# Designing a minibinder for a DUF2867 domain-containing protein

The target is a DUF2867 domain-containing protein from the Terrabacteria group.

Target sequence: MSSSRLIRVHRIAADQEIRTTDNPSDYSDAFEVQTSSMDTRTAEQWSRALFEHAPRLVRWFLLLGWRWVLGLRLGPRPSSDHVFGWRIASREPDAIRLELHSTFMTAQLILRVASSTVVLTTNVFYTQRLARPLWAAVGMIHRQMIPYLLRRAASFPRLTIS

Starting binder sequence: SVEESERNARILIRVLLYVESFLLGKYAIEGPPGDEEADAAVVDEFESVVSDFRAAFREIGDPLPLRLFEEAAEKVLPLVREGLRKIDEAN

All structures and binding effects described here are predictions, and none has been measured.

## Helices 1 and 2 and their hydrophobic partners

Should R14E/V15L/D62L be a priority when choosing binders to make? On the binder's helix 1, Arg14 hydrogen-bonds to the backbone of target Trp68 and rests against Trp68 and Val69. Binder Val15 touches target Val69 and Leu134, while binder Asp62, in a loop, has no steady partner.

Result: No, predicted binding falls sharply, and the starting design remains the baseline. The variant cannot be placed reliably on the target. Reversing the charge at 14 or crowding position 15 could be responsible, but the changes are not tested separately.

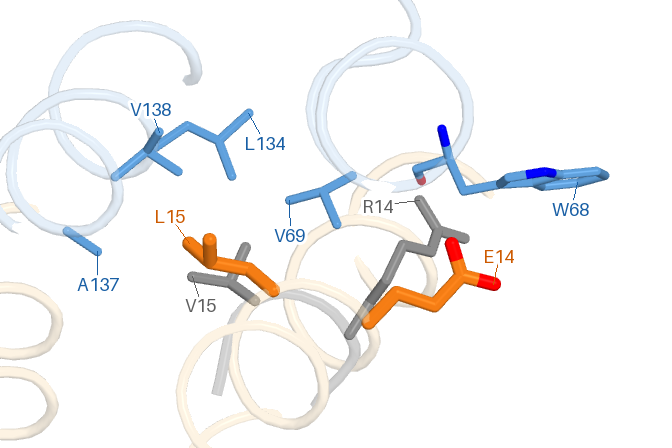
V15L and R14E near target Trp68, Val69 and Leu134, with old side chains in gray, new ones in orange and target residues in blue. Each close-up shows one of several predicted models, with close polar atoms joined by dashes; the text follows the consensus of the predictions, so the two can differ.

Does F57L make the binder less effective? Phe57, on its helix 2, lies against target Leu130 and Pro133.

Result: No, it is predicted to be more effective, and F57L joins the baseline. Leu57 keeps only the Pro133 contact, so the contacts alone do not explain the gain. Perhaps a smaller side chain lets the helix settle more comfortably.

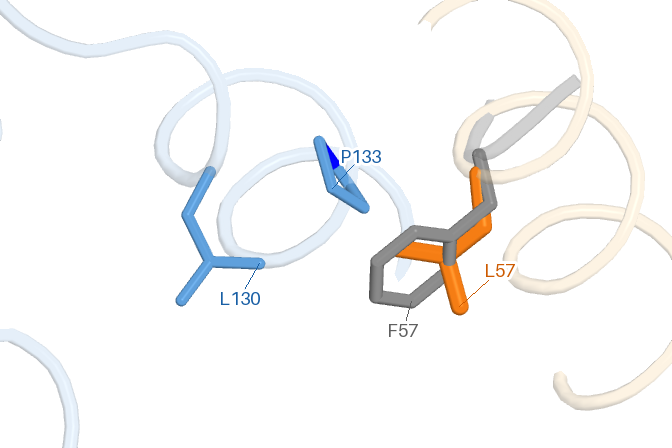
F57L beside target Leu130 and Pro133.

What is the expected effect of Y18W/I60L? Binder Tyr18 sits among target Phe61, Leu64, Gly65, Val69 and Ile141, hydrogen-bonding to the backbones of Phe61 and Gly65. Binder Ile60 touches target Arg129 and Pro133.

Result: Essentially no effect is expected, and the baseline stays. Trp18 keeps the bond to Phe61, loses the one to Gly65 and trades target Leu64 for Val138. Leu60 keeps both partners and makes a backbone hydrogen bond to Arg129. Each replacement seems to preserve the chemistry that matters: an aromatic hydrogen-bond donor at 18 and an aliphatic side chain at 60.

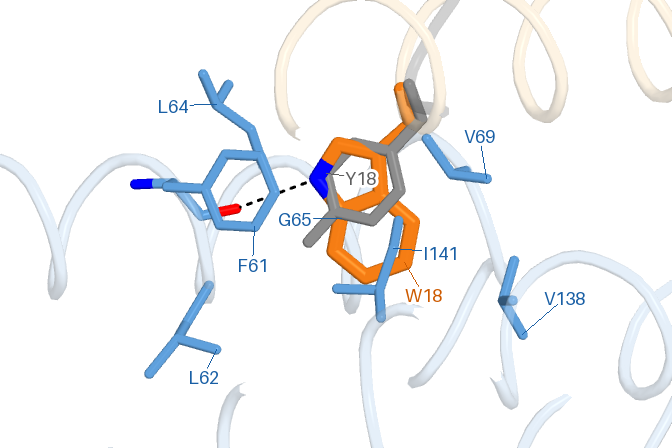
Y18W among target Phe61, Gly65, Val69, Val138 and Ile141.

Is F22I affinity-enhancing, affinity-reducing or neutral? Phe22 reaches from the binder's helix 1 to target Phe61, Met140, Ile141 and Gln144.

Result: It is predicted to be strongly affinity-reducing and is dropped. No reliable bound structure emerges. Isoleucine is hydrophobic too, but its short, branched side chain probably cannot span these residues as the flat ring does.

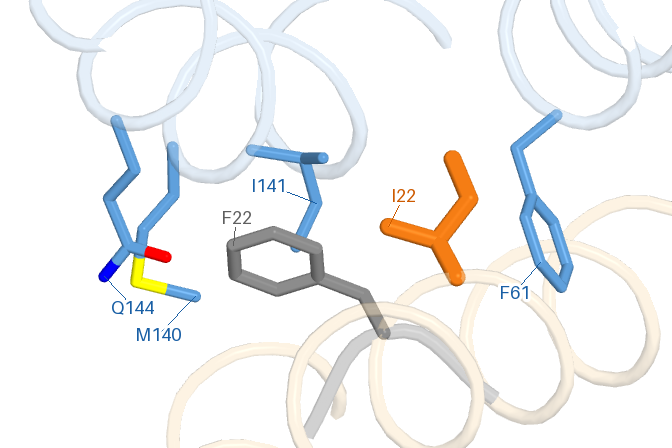
F22I with target Phe61, Met140, Ile141 and Gln144.

Does Y18F/S21G deserve priority? The first change removes the hydroxyl through which binder Tyr18 bonds to the target backbone. The second removes the side chain of binder Ser21, which only grazes target Phe61.

Result: No, computed binding falls, and the pair is set aside. Phe18 keeps the ring's packing partners but neither hydrogen bond, and Gly21 has no steady contact. The lost bonds are the likely cost, though the glycine's share is not isolated.

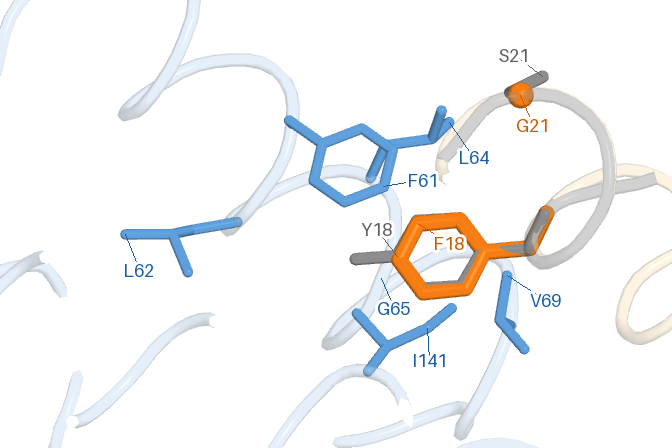
Y18F and S21G near target Phe61, Leu64, Gly65, Val69 and Ile141.

Does Y18V/F22L/F53M leave the binder less effective? It replaces the two helix 1 rings that meet target Phe61 and Ile141, along with Phe53 on helix 2, which touches target Pro133, Leu134 and Ala137.

Result: Yes, it is modelled as less effective, and the baseline holds. Val18 reaches only Phe61 and Ile141 and forms no hydrogen bonds, Leu22 loses Phe61, and Met53 lies on target Ala136 and Ala137. Binder Asn8 and Leu12 pick up target Leu130 as binder Ile11 loses it. Poorer coverage around Phe61 plausibly drives the decline.

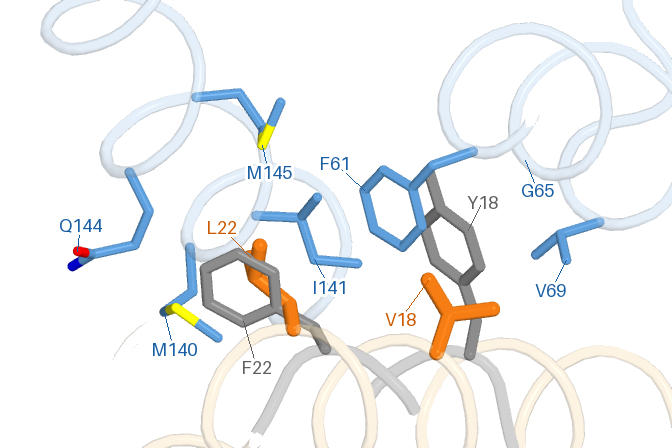
Y18V and F22L facing target Phe61, Gly65, Met140, Ile141 and Gln144.

What should we expect from S21G/F53M? Here the binder's Tyr18 and Phe22 stay in place. Ser21 brushes target Phe61, and Phe53 covers target Pro133, Leu134 and Ala137.

Result: It is expected to enhance binding greatly, and both changes enter the baseline. Gly21 has no steady partner and Met53 rests on Ala137 alone, but binder Asn8 now meets target Leu130, and binder Leu12 meets Pro133. Flexible methionine may let the helices seat better than a rigid ring does, although neither change is tested alone. Both appeared in losing variants, which points to the changes at 18 and 22 as the cause of those losses.

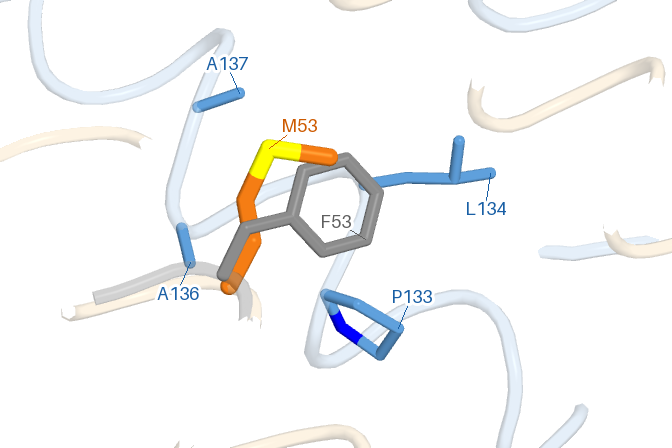
F53M against target Pro133, Leu134, Ala136 and Ala137.

## The binder's surface and the patch around target Pro133

How does I13E/D44A classify: affinity-enhancing, affinity-reducing or neutral? Neither Ile13 on the binder's helix 1 nor Asp44 on its helix 2 touches the target consistently.

Result: It is predicted to be neutral and is not kept. Glu13 and Ala44 also lack steady contacts, which is probably why moving a negative charge between these sites matters little.

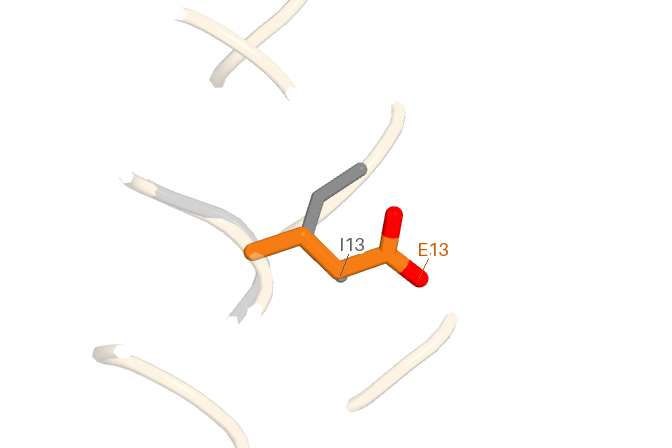
I13E, with no target residue close enough to draw.

Is V15A/L57V/P65L worth prioritizing? Binder Val15 sits against target Val69 and Leu134, and binder Leu57 against target Pro133. Pro65, on the binder's helix 3, has no regular contact.

Result: Yes, predicted binding rises, and this variant becomes the baseline. Ala15 only skims target Val69, Leu134 and Ala137, Val57 keeps Pro133, and Leu65 grazes target Leu130. Elsewhere, binder Leu12 gains Leu134, and binder Val19 gains target Ala137 and Met140. Smaller side chains may let their neighbours approach more closely, and replacing proline may steady helix 3, but the credit belongs to the three changes together.

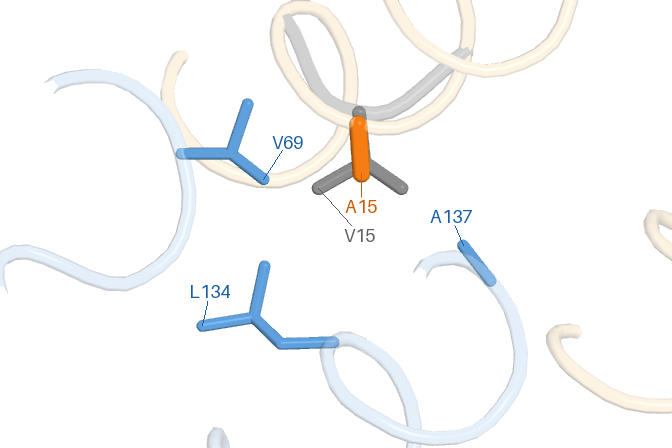
V15A beside target Val69, Leu134 and Ala137.

Does D52A render the binder less effective? Asp52, on its helix 2, makes only glancing contact with target Ala136.

Result: No, it is computed to be about equally effective, so the baseline keeps Asp52. Ala52 touches Ala136 just as lightly, suggesting that the charge contributes little. Binder Arg14 regains its hydrogen bond to the backbone of target Trp68, with no evident benefit.

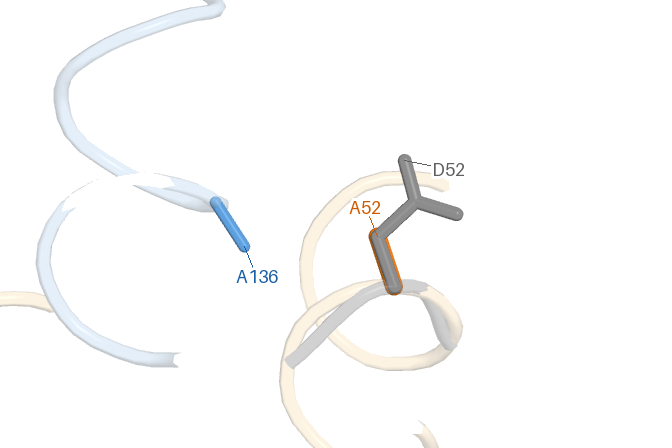
D52A next to target Ala136.

What effect is expected from I11L/L12A/Y27K? On the binder's helix 1, Ile11 contacts target Phe104, Leu130 and Leu134, and Leu12 contacts target Leu130, Pro133 and Leu134. Binder Tyr27 has no steady partner.

Result: No clear effect is expected, and the changes are left behind. Leu11 loses Leu134, Ala12 retains just a light touch on it, and Lys27 stays unengaged. Binder Arg14 bonds to target Trp68 and binder Tyr18 reaches target Val138, which may offset the lost packing.

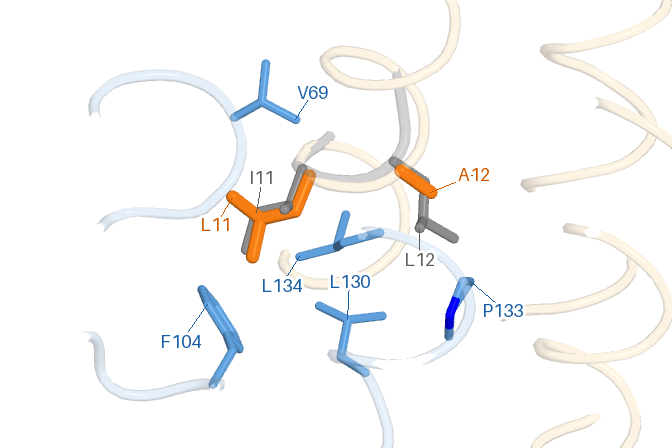
I11L and L12A near target Phe104, Leu130, Pro133 and Leu134.

## Polar positions and the neighbourhood of target Leu130

Would K26N/I60V enhance affinity, reduce it or be neutral? Binder Lys26 hydrogen-bonds to target Gln144. Binder Ile60 lies against target Arg129, Leu130 and Pro133, and its backbone bonds to Arg129.

Result: The prediction is neutral, leaving the baseline as it is. Asn26 loses the hydrogen bond and Val60 loses Leu130, while binder Arg14 again bonds to target Trp68. The backbone bond at 60 survives. Lysine's bond may be worth little because water can serve the same polar groups.

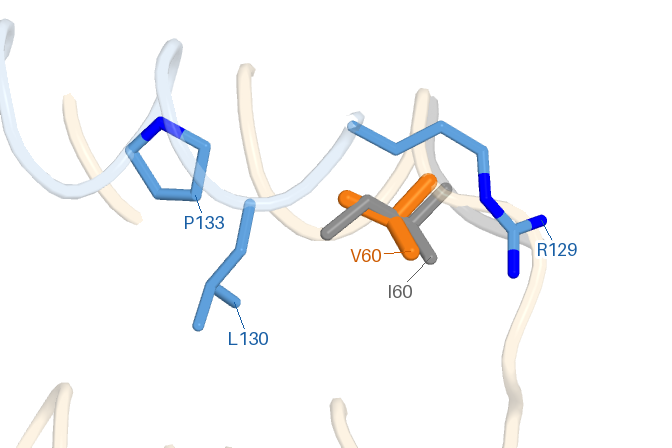
I60V with target Arg129, Leu130 and Pro133.

Should G31N/S51A move up the list of binders to make? Gly31 lies in a binder loop and Ser51 in helix 2, both without lasting target contact.

Result: There is no particular reason, since predicted binding is about the same, and neither change is kept. Asn31 and Ala51 find no partners either, and the loop appears to tolerate losing this glycine.

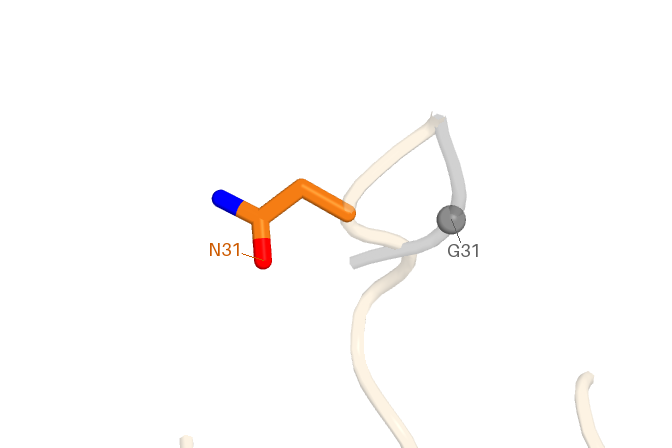
G31N, with no target residue near enough to show.

Does S51A/K86I make the binder less effective? This time the Ser51 change is paired with one at Lys86 on the binder's helix 3, which likewise has no steady target contact.

Result: No, it is modelled as about equally effective, and the baseline stands. Neither new residue engages the target, so the added hydrophobic surface presumably has nothing there to bury itself against.

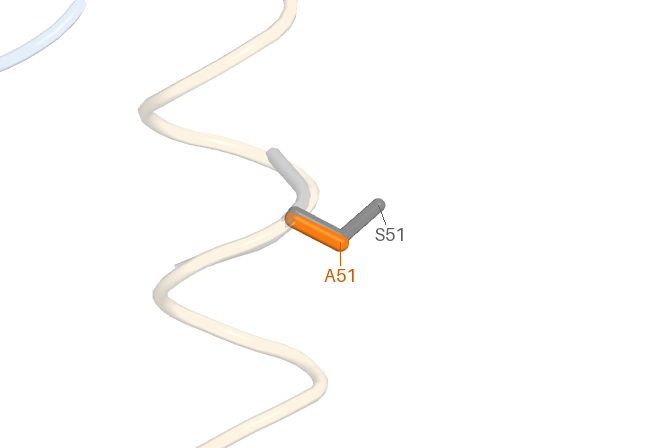
S51A, with no target residue within drawing range.

What is the expected effect of L12V? Binder Leu12 nestles against target Leu130, Pro133 and Leu134.

Result: Binding is expected to stay about the same, and Leu12 remains. The shorter valine keeps Leu130 and Pro133 but loses Leu134, while binder Arg14 bonds to target Trp68 and binder Tyr18 adds target Val138. Together with the variant containing L12A, this suggests that position 12 tolerates smaller side chains.

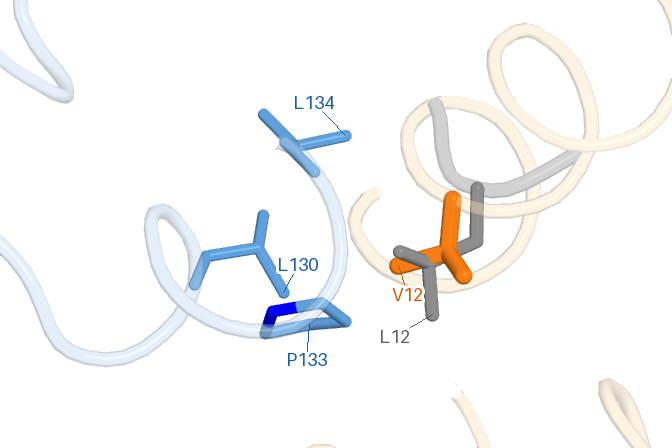
L12V beside target Leu130, Pro133 and Leu134.

## The whole interface

The best design overall carries V15A/S21G/F53M/F57V/P65L relative to the start. It is predicted to bind far better, and its interface is modelled with confidence.

Final sequence: SVEESERNARILIRALLYVEGFLLGKYAIEGPPGDEEADAAVVDEFESVVSDMRAAVREIGDPLLLRLFEEAAEKVLPLVREGLRKIDEAN

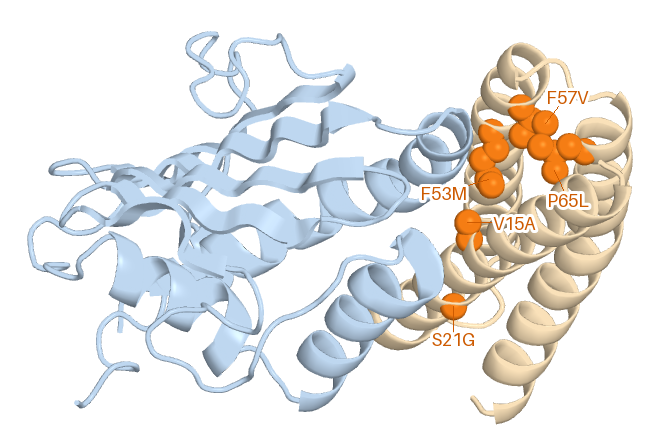
The final complex, with the target in pale blue, the binder in pale orange and side chains that differ from the start as orange spheres.

The predictions favor two aromatic anchors on the binder's helix 1. Position 18 does best with a ring that can donate a hydrogen bond to the backbone of target Phe61, meaning tyrosine or, apparently, tryptophan. Position 22 favors phenylalanine, spanning target Phe61, Met140, Ile141, Gln144 and Met145.

Along the target helix from Leu130 to Ala137, the predictions favor smaller or more flexible hydrophobic residues on the binder: leucine or valine at 57, methionine at 53 and alanine at 15. Of these, only leucine at 57 is tested alone. Binder positions 11, 12 and 60 add packing and accept other aliphatic residues. Binder Glu45 hydrogen-bonds to target Gln144, and binder Glu59 forms a salt bridge with target Arg132, though neither is varied.

The predictions argue against shrinking the anchors, removing the donor at 18, or combining an acid at 14 with leucines at 15 and 62. Changes confined to positions away from the target make little difference. The favored binder keeps its rings around target Phe61 and carries less bulk against target Pro133 and Leu134.